Target, a HicB family protein from Methylobacterium: MRVRDYHVEVDRAPPEEGGYLIATVPDLPGCTSDGDDWASVEANVADAIDTWIAAARRLGRPVPPPAAIVEKRA

Starting design, a minibinder of 93 residues: SREFLRAIREKAGELEGFKDRVDNDFYKQILRVVKRIAFEPLTEQQLEAAFLELAVATRALERVVEATGDEKLAAILKIAQEAVDITQAELRQ

Predicted complex (target, then binder):
Amino acid sequence: MRVRDYHVEVDRAPPEEGGYLIATVPDLPGCTSDGDDWASVEANVADAIDTWIAAARRLGRPVPPPAAIVEKRA
Amino acid sequence: SREFLRAIREKAGELEGFKDRVDNDFYKQILRVVKRIAFEPLTEQQLEAAFLELAVATRALERVVEATGDEKLAAILKIAQEAVDITQAELRQ
Repeated sequence: MRVRDYHVEVDRAPPEEGGYLIATVPDLPGCTSDGDDWASVEANVADAIDTWIAAARRLGRPVPPPAAIVEKRA
Repeated sequence: SREFLRAIREKAGELEGFKDRVDNDFYKQILRVVKRIAFEPLTEQQLEAAFLELAVATRALERVVEATGDEKLAAILKIAQEAVDITQAELRQ
């Protein structure tokens, strides 16, 4: 999954824990969210990424760039 | 610092007071993170990560409060915002 150009890893909690989706953004430590379905987790992680970036900038901390998709040039 | 730990532990205690009266995933996440900041030996890098996680969860709770007008969640939000400010000040010194 990609959101705001960041790679997002999505895992599902076990059914006994409600089976919700958990999103983690490996390039932004501590940037996590969850949701009951794919659409809600995508929207929630987009907001989480935006918030993470704003908070990091308030600390004067560099924002890790998203992993670029390497494409061949002609 | 001792002042930071005293302040953040006070916020952890205030949040703990809602534990059995609020069923909200963002509240649960906020409580867990603030307790980690208050009571676990974190490196500076771990504290920065916890602060960022706290900021994200607090923003998410803010959206829920705006949508619902829930008074208990609004009280939790205020405490969470104070914890964000306390932790940010410690990280910026």

The site centred on the target helix that carries A48, T51, W52, A55, A56, R58 and L59, flanked by loop residues G30 and R61 and by D34 on a strand. In the starting design, binder helix 3 lay against this largely nonpolar surface, helix 4 reached target R58 and L59, and helix 2 faced target D34. All structures and outcomes described here were computed rather than measured, and real binding may differ. Each design made one substitution in the reference, meaning the best design up to that point.

R92->W, in binder helix 4, underperformed the starting design in silico. The arginine had donated a hydrogen bond to the backbone of target R58, and with tryptophan the binder could not be placed reliably. A rigid ring may be a poor substitute for a flexible side chain reaching toward a backbone carbonyl.

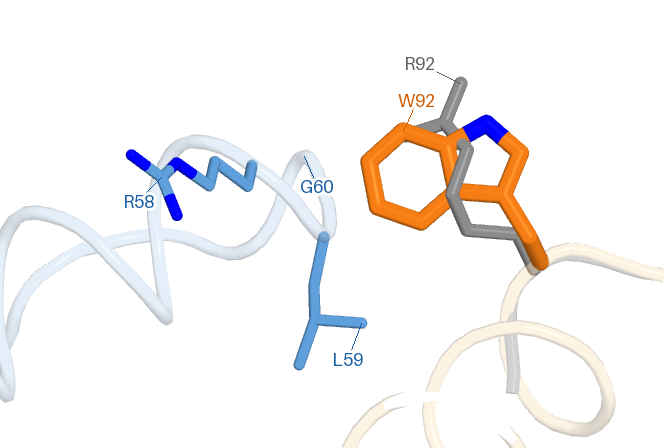
Binder R92->W beside target R58, L59 and G60, with the old side chain in gray, the new one in orange and target residues in blue. These views use one predicted model apiece and draw its polar contacts as dashes; the text goes by what most predictions agree on, which may be fewer bonds.

R59->L, in binder helix 3, was predicted to be severely damaging. The arginine had rested against target T51, whereas the leucine variant gave no dependable model of the complex. This suggested that the position needed length or polarity that leucine lacks.

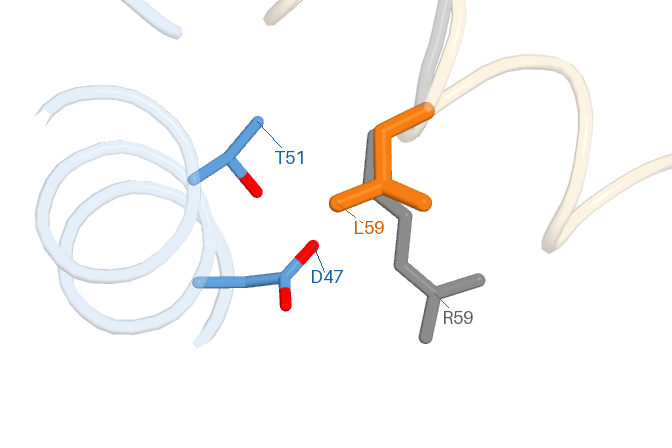
Binder R59->L near target D47 and T51, with the variant laid onto the earlier design's pose.

D25->R, in binder helix 2, outperformed the starting design by a wide margin in silico and became the reference. The aspartate had put a negative charge close to target D34. Arginine formed a salt bridge with that residue and lay against both it and target Y20, so a likely repulsion gave way to an attraction. Binder F26 also gained contact with target D34, and binder Q88 with target R58.

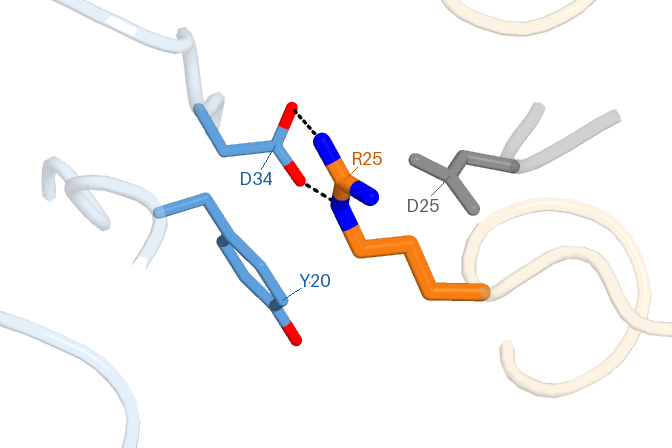
Binder D25->R with target Y20 and D34.

In binder helix 3, L52->V was predicted to be highly damaging. Leucine had fitted against target W52, A55 and A56. The shorter valine no longer reached A56, and binder E53 lost its contact with target G30. Both side chains are hydrophobic, so the cost probably came from filling this patch less completely.

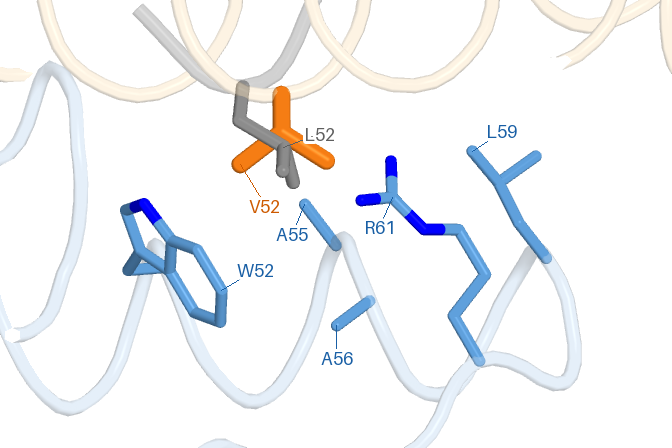
Binder L52->V among target W52, A55, A56, L59 and R61.

The design with V56->T, one turn along the same helix, fell far below the reference in silico. Valine had touched target A48 and W52, but threonine kept only A48, and the contact between binder Q88 and target R58 disappeared. Threonine has nearly the shape of valine with a hydroxyl in place of a methyl group, which points to a need for a nonpolar side chain here.

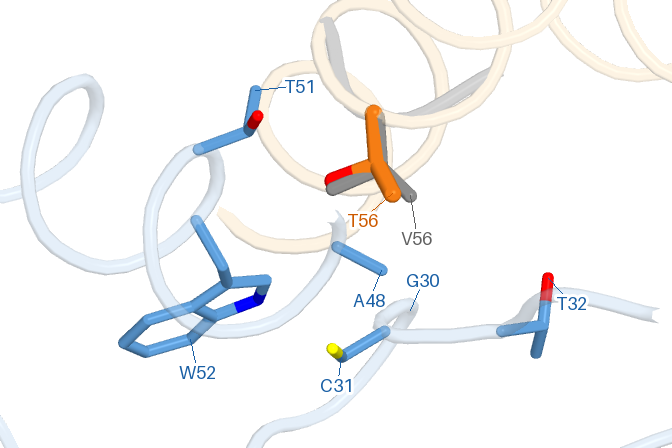
Binder V56->T with target residues including A48, T51 and W52.

E44->Q, in binder helix 3, was predicted to be tolerated, with no clear gain, and was not carried forward. Glutamate had formed a salt bridge with target R61, while glutamine made no lasting contact with the target. That charge pair apparently contributed little.

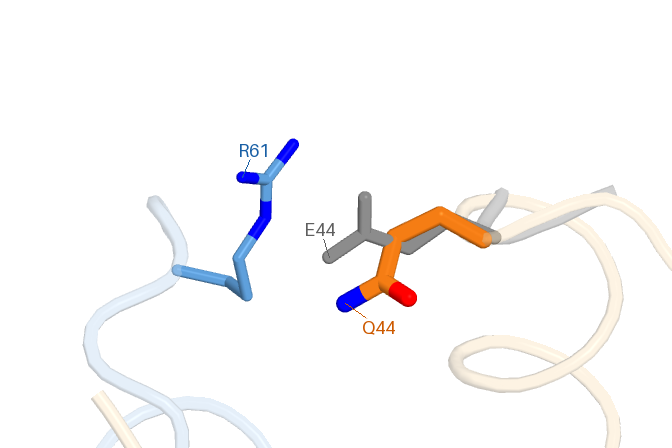
Binder E44->Q beside target R61.

Back in binder helix 2, R25->I underperformed in silico. Isoleucine still lay against target Y20 and D34 but could not form the salt bridge. Contacts of binder R59 with target D47 and of binder Q88 with target R58 were also lost. Covering the same residues therefore seemed insufficient without the positive charge.

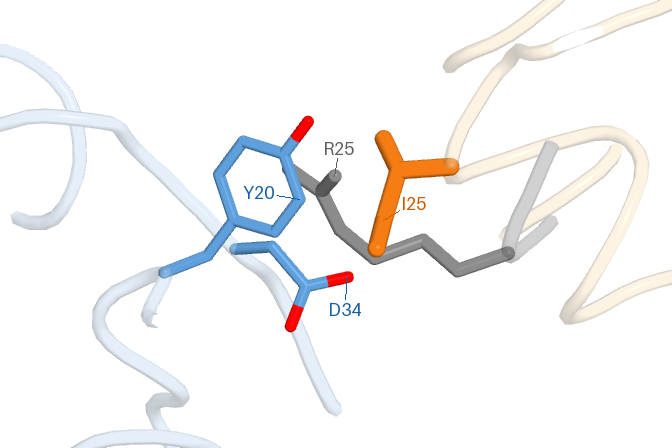
Binder R25->I with target Y20 and D34.

Reversing the charge at that binder position with R25->E was predicted to be strongly damaging. Glutamate kept none of arginine's interactions with target Y20 and D34 and found no stable alternative. Like the original aspartate, it was probably repelled by target D34.

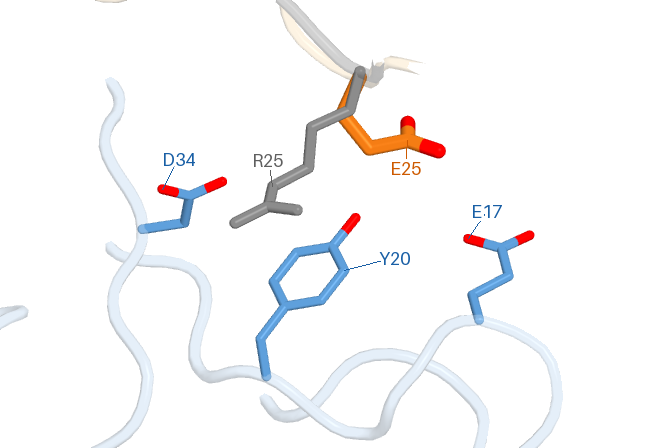
Binder R25->E near target E17, Y20 and D34.

R59->M, in binder helix 3, underperformed the reference in silico. In the reference, arginine touched target T51 and formed a salt bridge with target D47. Methionine instead lay along target T51, A54, A55 and R58, and the binder shifted. Binder R25 left target Y20 and D34 to hydrogen-bond with target N44, while binder Q29 bonded to the backbone of target T32. The new contacts apparently did not make up for the lost salt bridges.

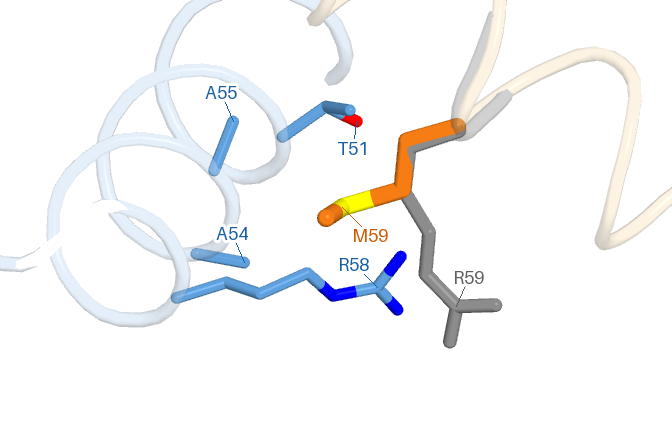
Binder R59->M with target T51, A54, A55 and R58, the old binder laid onto the new pose.

The helix 2 substitution R25->M was predicted to be damaging. Methionine stayed against target D34 but gave up the salt bridge and the contact with target Y20. Packing also loosened between binder F51 and target A55, binder R59 and target D47, and binder Q88 and target R58. As with isoleucine, a neutral side chain cost less than an acidic one, consistent with charge governing this position.

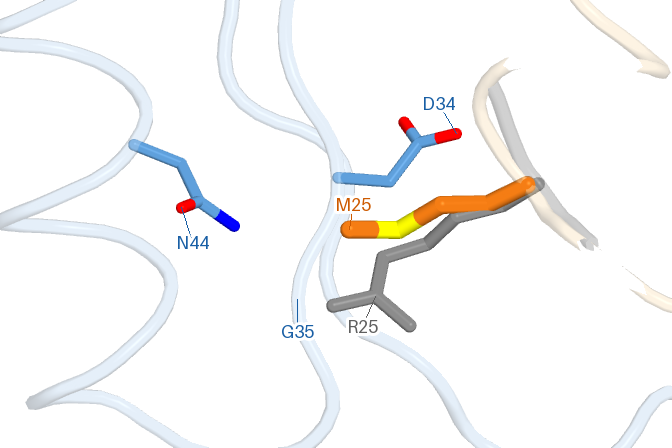
Binder R25->M with target D34, G35 and N44, the old binder laid onto the new pose.

A49->T, in binder helix 3, was predicted to be advantageous and joined D25->R in the reference. Alanine had made no persistent contact with the target, whereas threonine reached P29 in a target loop. The larger side chain probably filled a gap beside the proline ring. Binder R59 lost its close packing against target D47, though their salt bridge remained.

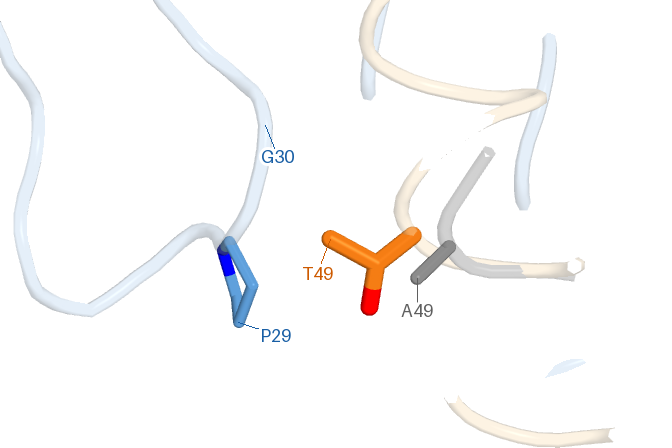
Binder A49->T beside target P29 and G30.

With R59->V in helix 3, the binder greatly underperformed this new reference in silico. Valine touched target T51, A55 and R58 but could not pair with target D47. The binder moved much as it had with methionine: its R25 traded target Y20 and D34 for N44, and its Q29 bonded to the backbone of target T32. Taken with the leucine result, this suggested that hydrophobic residues at binder position 59 unsettled the placement of the whole binder.

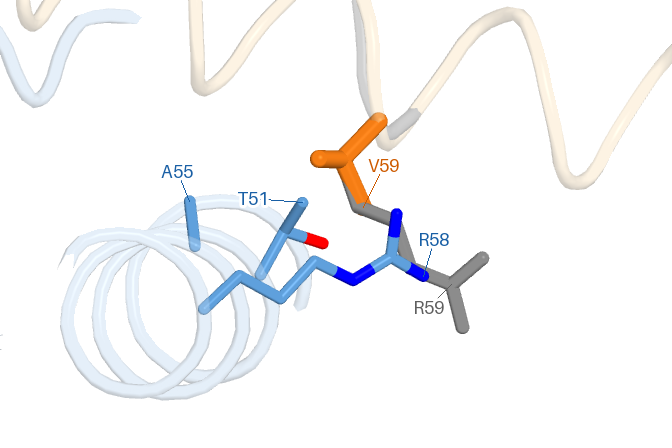
Binder R59->V with target T51, A55 and R58, the old binder laid onto the new pose.

R63->T, farther along binder helix 3, performed about level with the reference in silico and was not kept. Arginine had made a hydrogen bond to target N44 and a salt bridge with target D47, while threonine only grazed D47. Binder F26 lost contact with target D34, and binder Q29 lost a hydrogen bond to target T32. The backbone of binder L91 gained a hydrogen bond to target R61, but the contacts did not clearly explain why the losses cost so little.

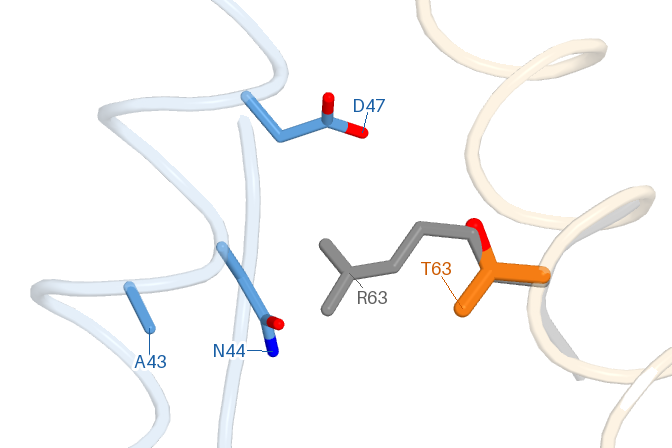
Binder R63->T near target A43, N44 and D47.

L52->R, in binder helix 3, was predicted to be severely damaging. Leucine's fit against target W52, A55 and A56 gave way to a complex with no trustworthy arrangement. Burying a charge on a nonpolar patch is costly, and that was the likely cause.

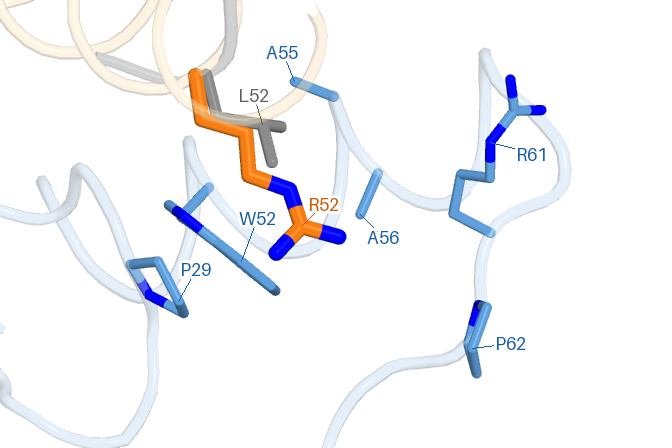
Binder L52->R among target residues including W52, A55 and A56, with the variant laid onto the earlier design's pose.

In binder helix 4, R92->N was predicted to be tolerated, and the reference stayed unchanged. The hydrogen bond to the backbone of target R58 was replaced by glancing contact with target R58 and L59, and binder Q88 also lost a hydrogen bond to R58. Arginine's bond thus looked dispensable, so the earlier tryptophan result may have owed more to bulk.

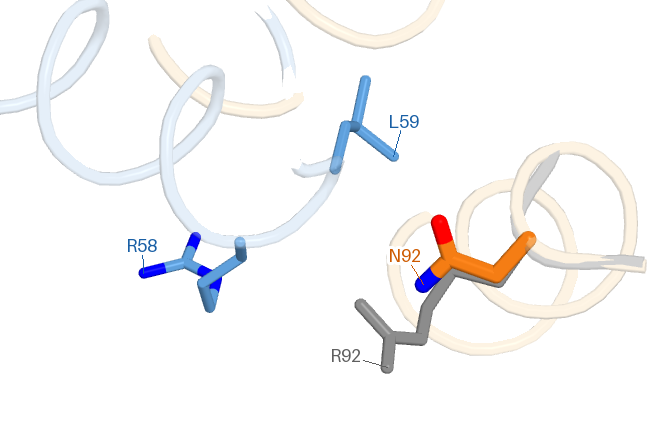
Binder R92->N beside target R58 and L59.

E44->A, in binder helix 3, made no appreciable difference in silico and was not adopted. Alanine gave up the salt bridge with target R61 and had no consistent partner on the target. This agreed with the glutamine result, since neither the charge nor the length of this side chain seemed to matter much.

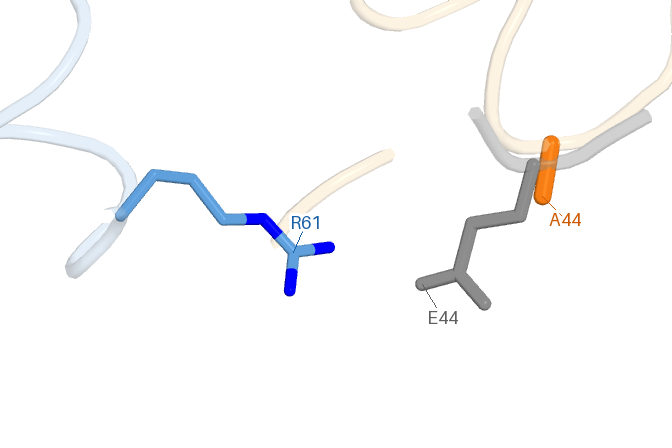
Binder E44->A beside target R61.

The design carrying L52->W in helix 3 underperformed heavily in silico. The new tryptophan still touched target W52, but it exchanged leucine's contacts with target A55 and A56 for target P29 and L59. The ring was probably too large to sit where leucine had. Valine and tryptophan both missed target A56, which suggested that fit mattered as well as hydrophobicity.

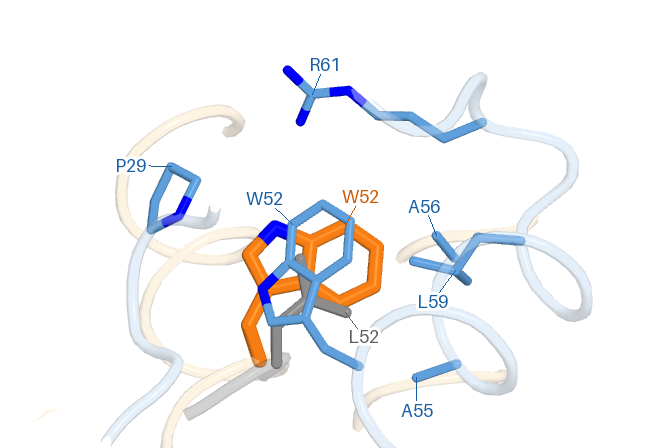
Binder L52->W among target P29, W52, A55, A56, L59 and R61.

F26->Q, in binder helix 2, outperformed the reference in silico and was carried forward. Phenylalanine had lain against target D34, which glutamine only brushed. The hydrogen bond from binder Q29 to target T32 was lost, as was the salt bridge between binder R59 and target D47. A polar amide may suit the surroundings of a carboxylate better than an aromatic ring does, but the contacts alone did not explain the gain.

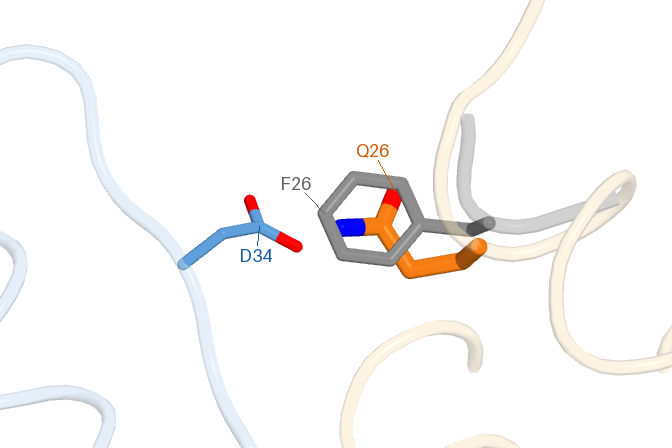
Binder F26->Q beside target D34.

F51->Y, in binder helix 3, was predicted to be tolerated but did not displace the reference. Tyrosine covered target A55 and L59 as phenylalanine had, and binder Q29 regained its hydrogen bond to target T32. The shared ring appeared to do the work, with little effect from the hydroxyl.

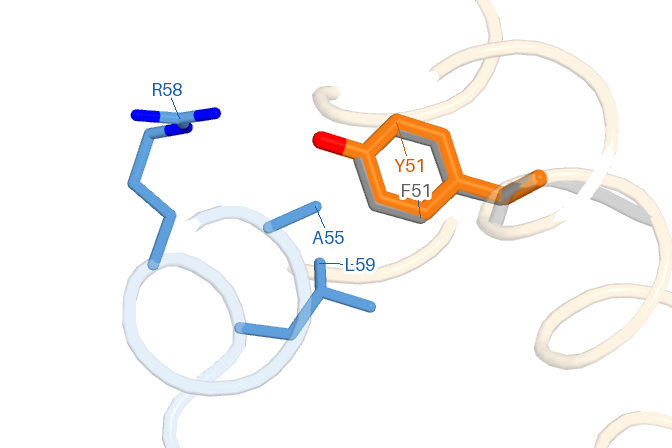
Binder F51->Y with target A55, R58 and L59.

The best design overall combined D25->R, A49->T and F26->Q. It far outperformed the starting design in silico, and its interface was modelled with confidence.

Final design: SREFLRAIREKAGELEGFKDRVDNRQYKQILRVVKRIAFEPLTEQQLETAFLELAVATRALERVVEATGDEKLAAILKIAQEAVDITQAELRQ

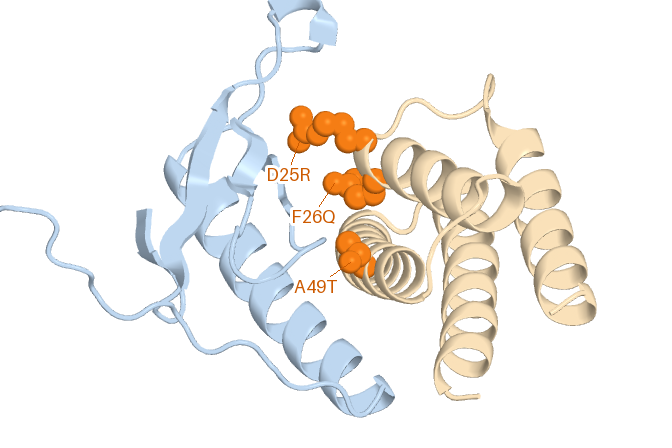
The whole final complex, with the target in pale blue, the binder in pale orange and the side chains from D25->R, F26->Q and A49->T as orange spheres.

Against this target, the predictions favored a closely fitted nonpolar centre on binder helix 3, with L52 against target W52, A55 and A56, and V56 against target A48, T51 and W52. Beside it, they accepted phenylalanine or tyrosine at binder position 51 and preferred threonine to alanine at position 49, next to target P29. On binder helix 2, they favored glutamine over phenylalanine at position 26 and arginine at position 25, which in the final design paired with target D34 and D36. Arginine was also the best residue tried at binder position 59, although its salt bridge with target D47 did not appear essential. Binder positions 44, 63 and 92 accepted smaller neutral residues.

The predictions disfavored an acidic residue at binder position 25 and, less strongly, a hydrophobic one. They also argued against smaller, bulkier or charged replacements for binder L52, a hydroxyl at position 56, hydrophobic residues at position 59 and tryptophan at position 92.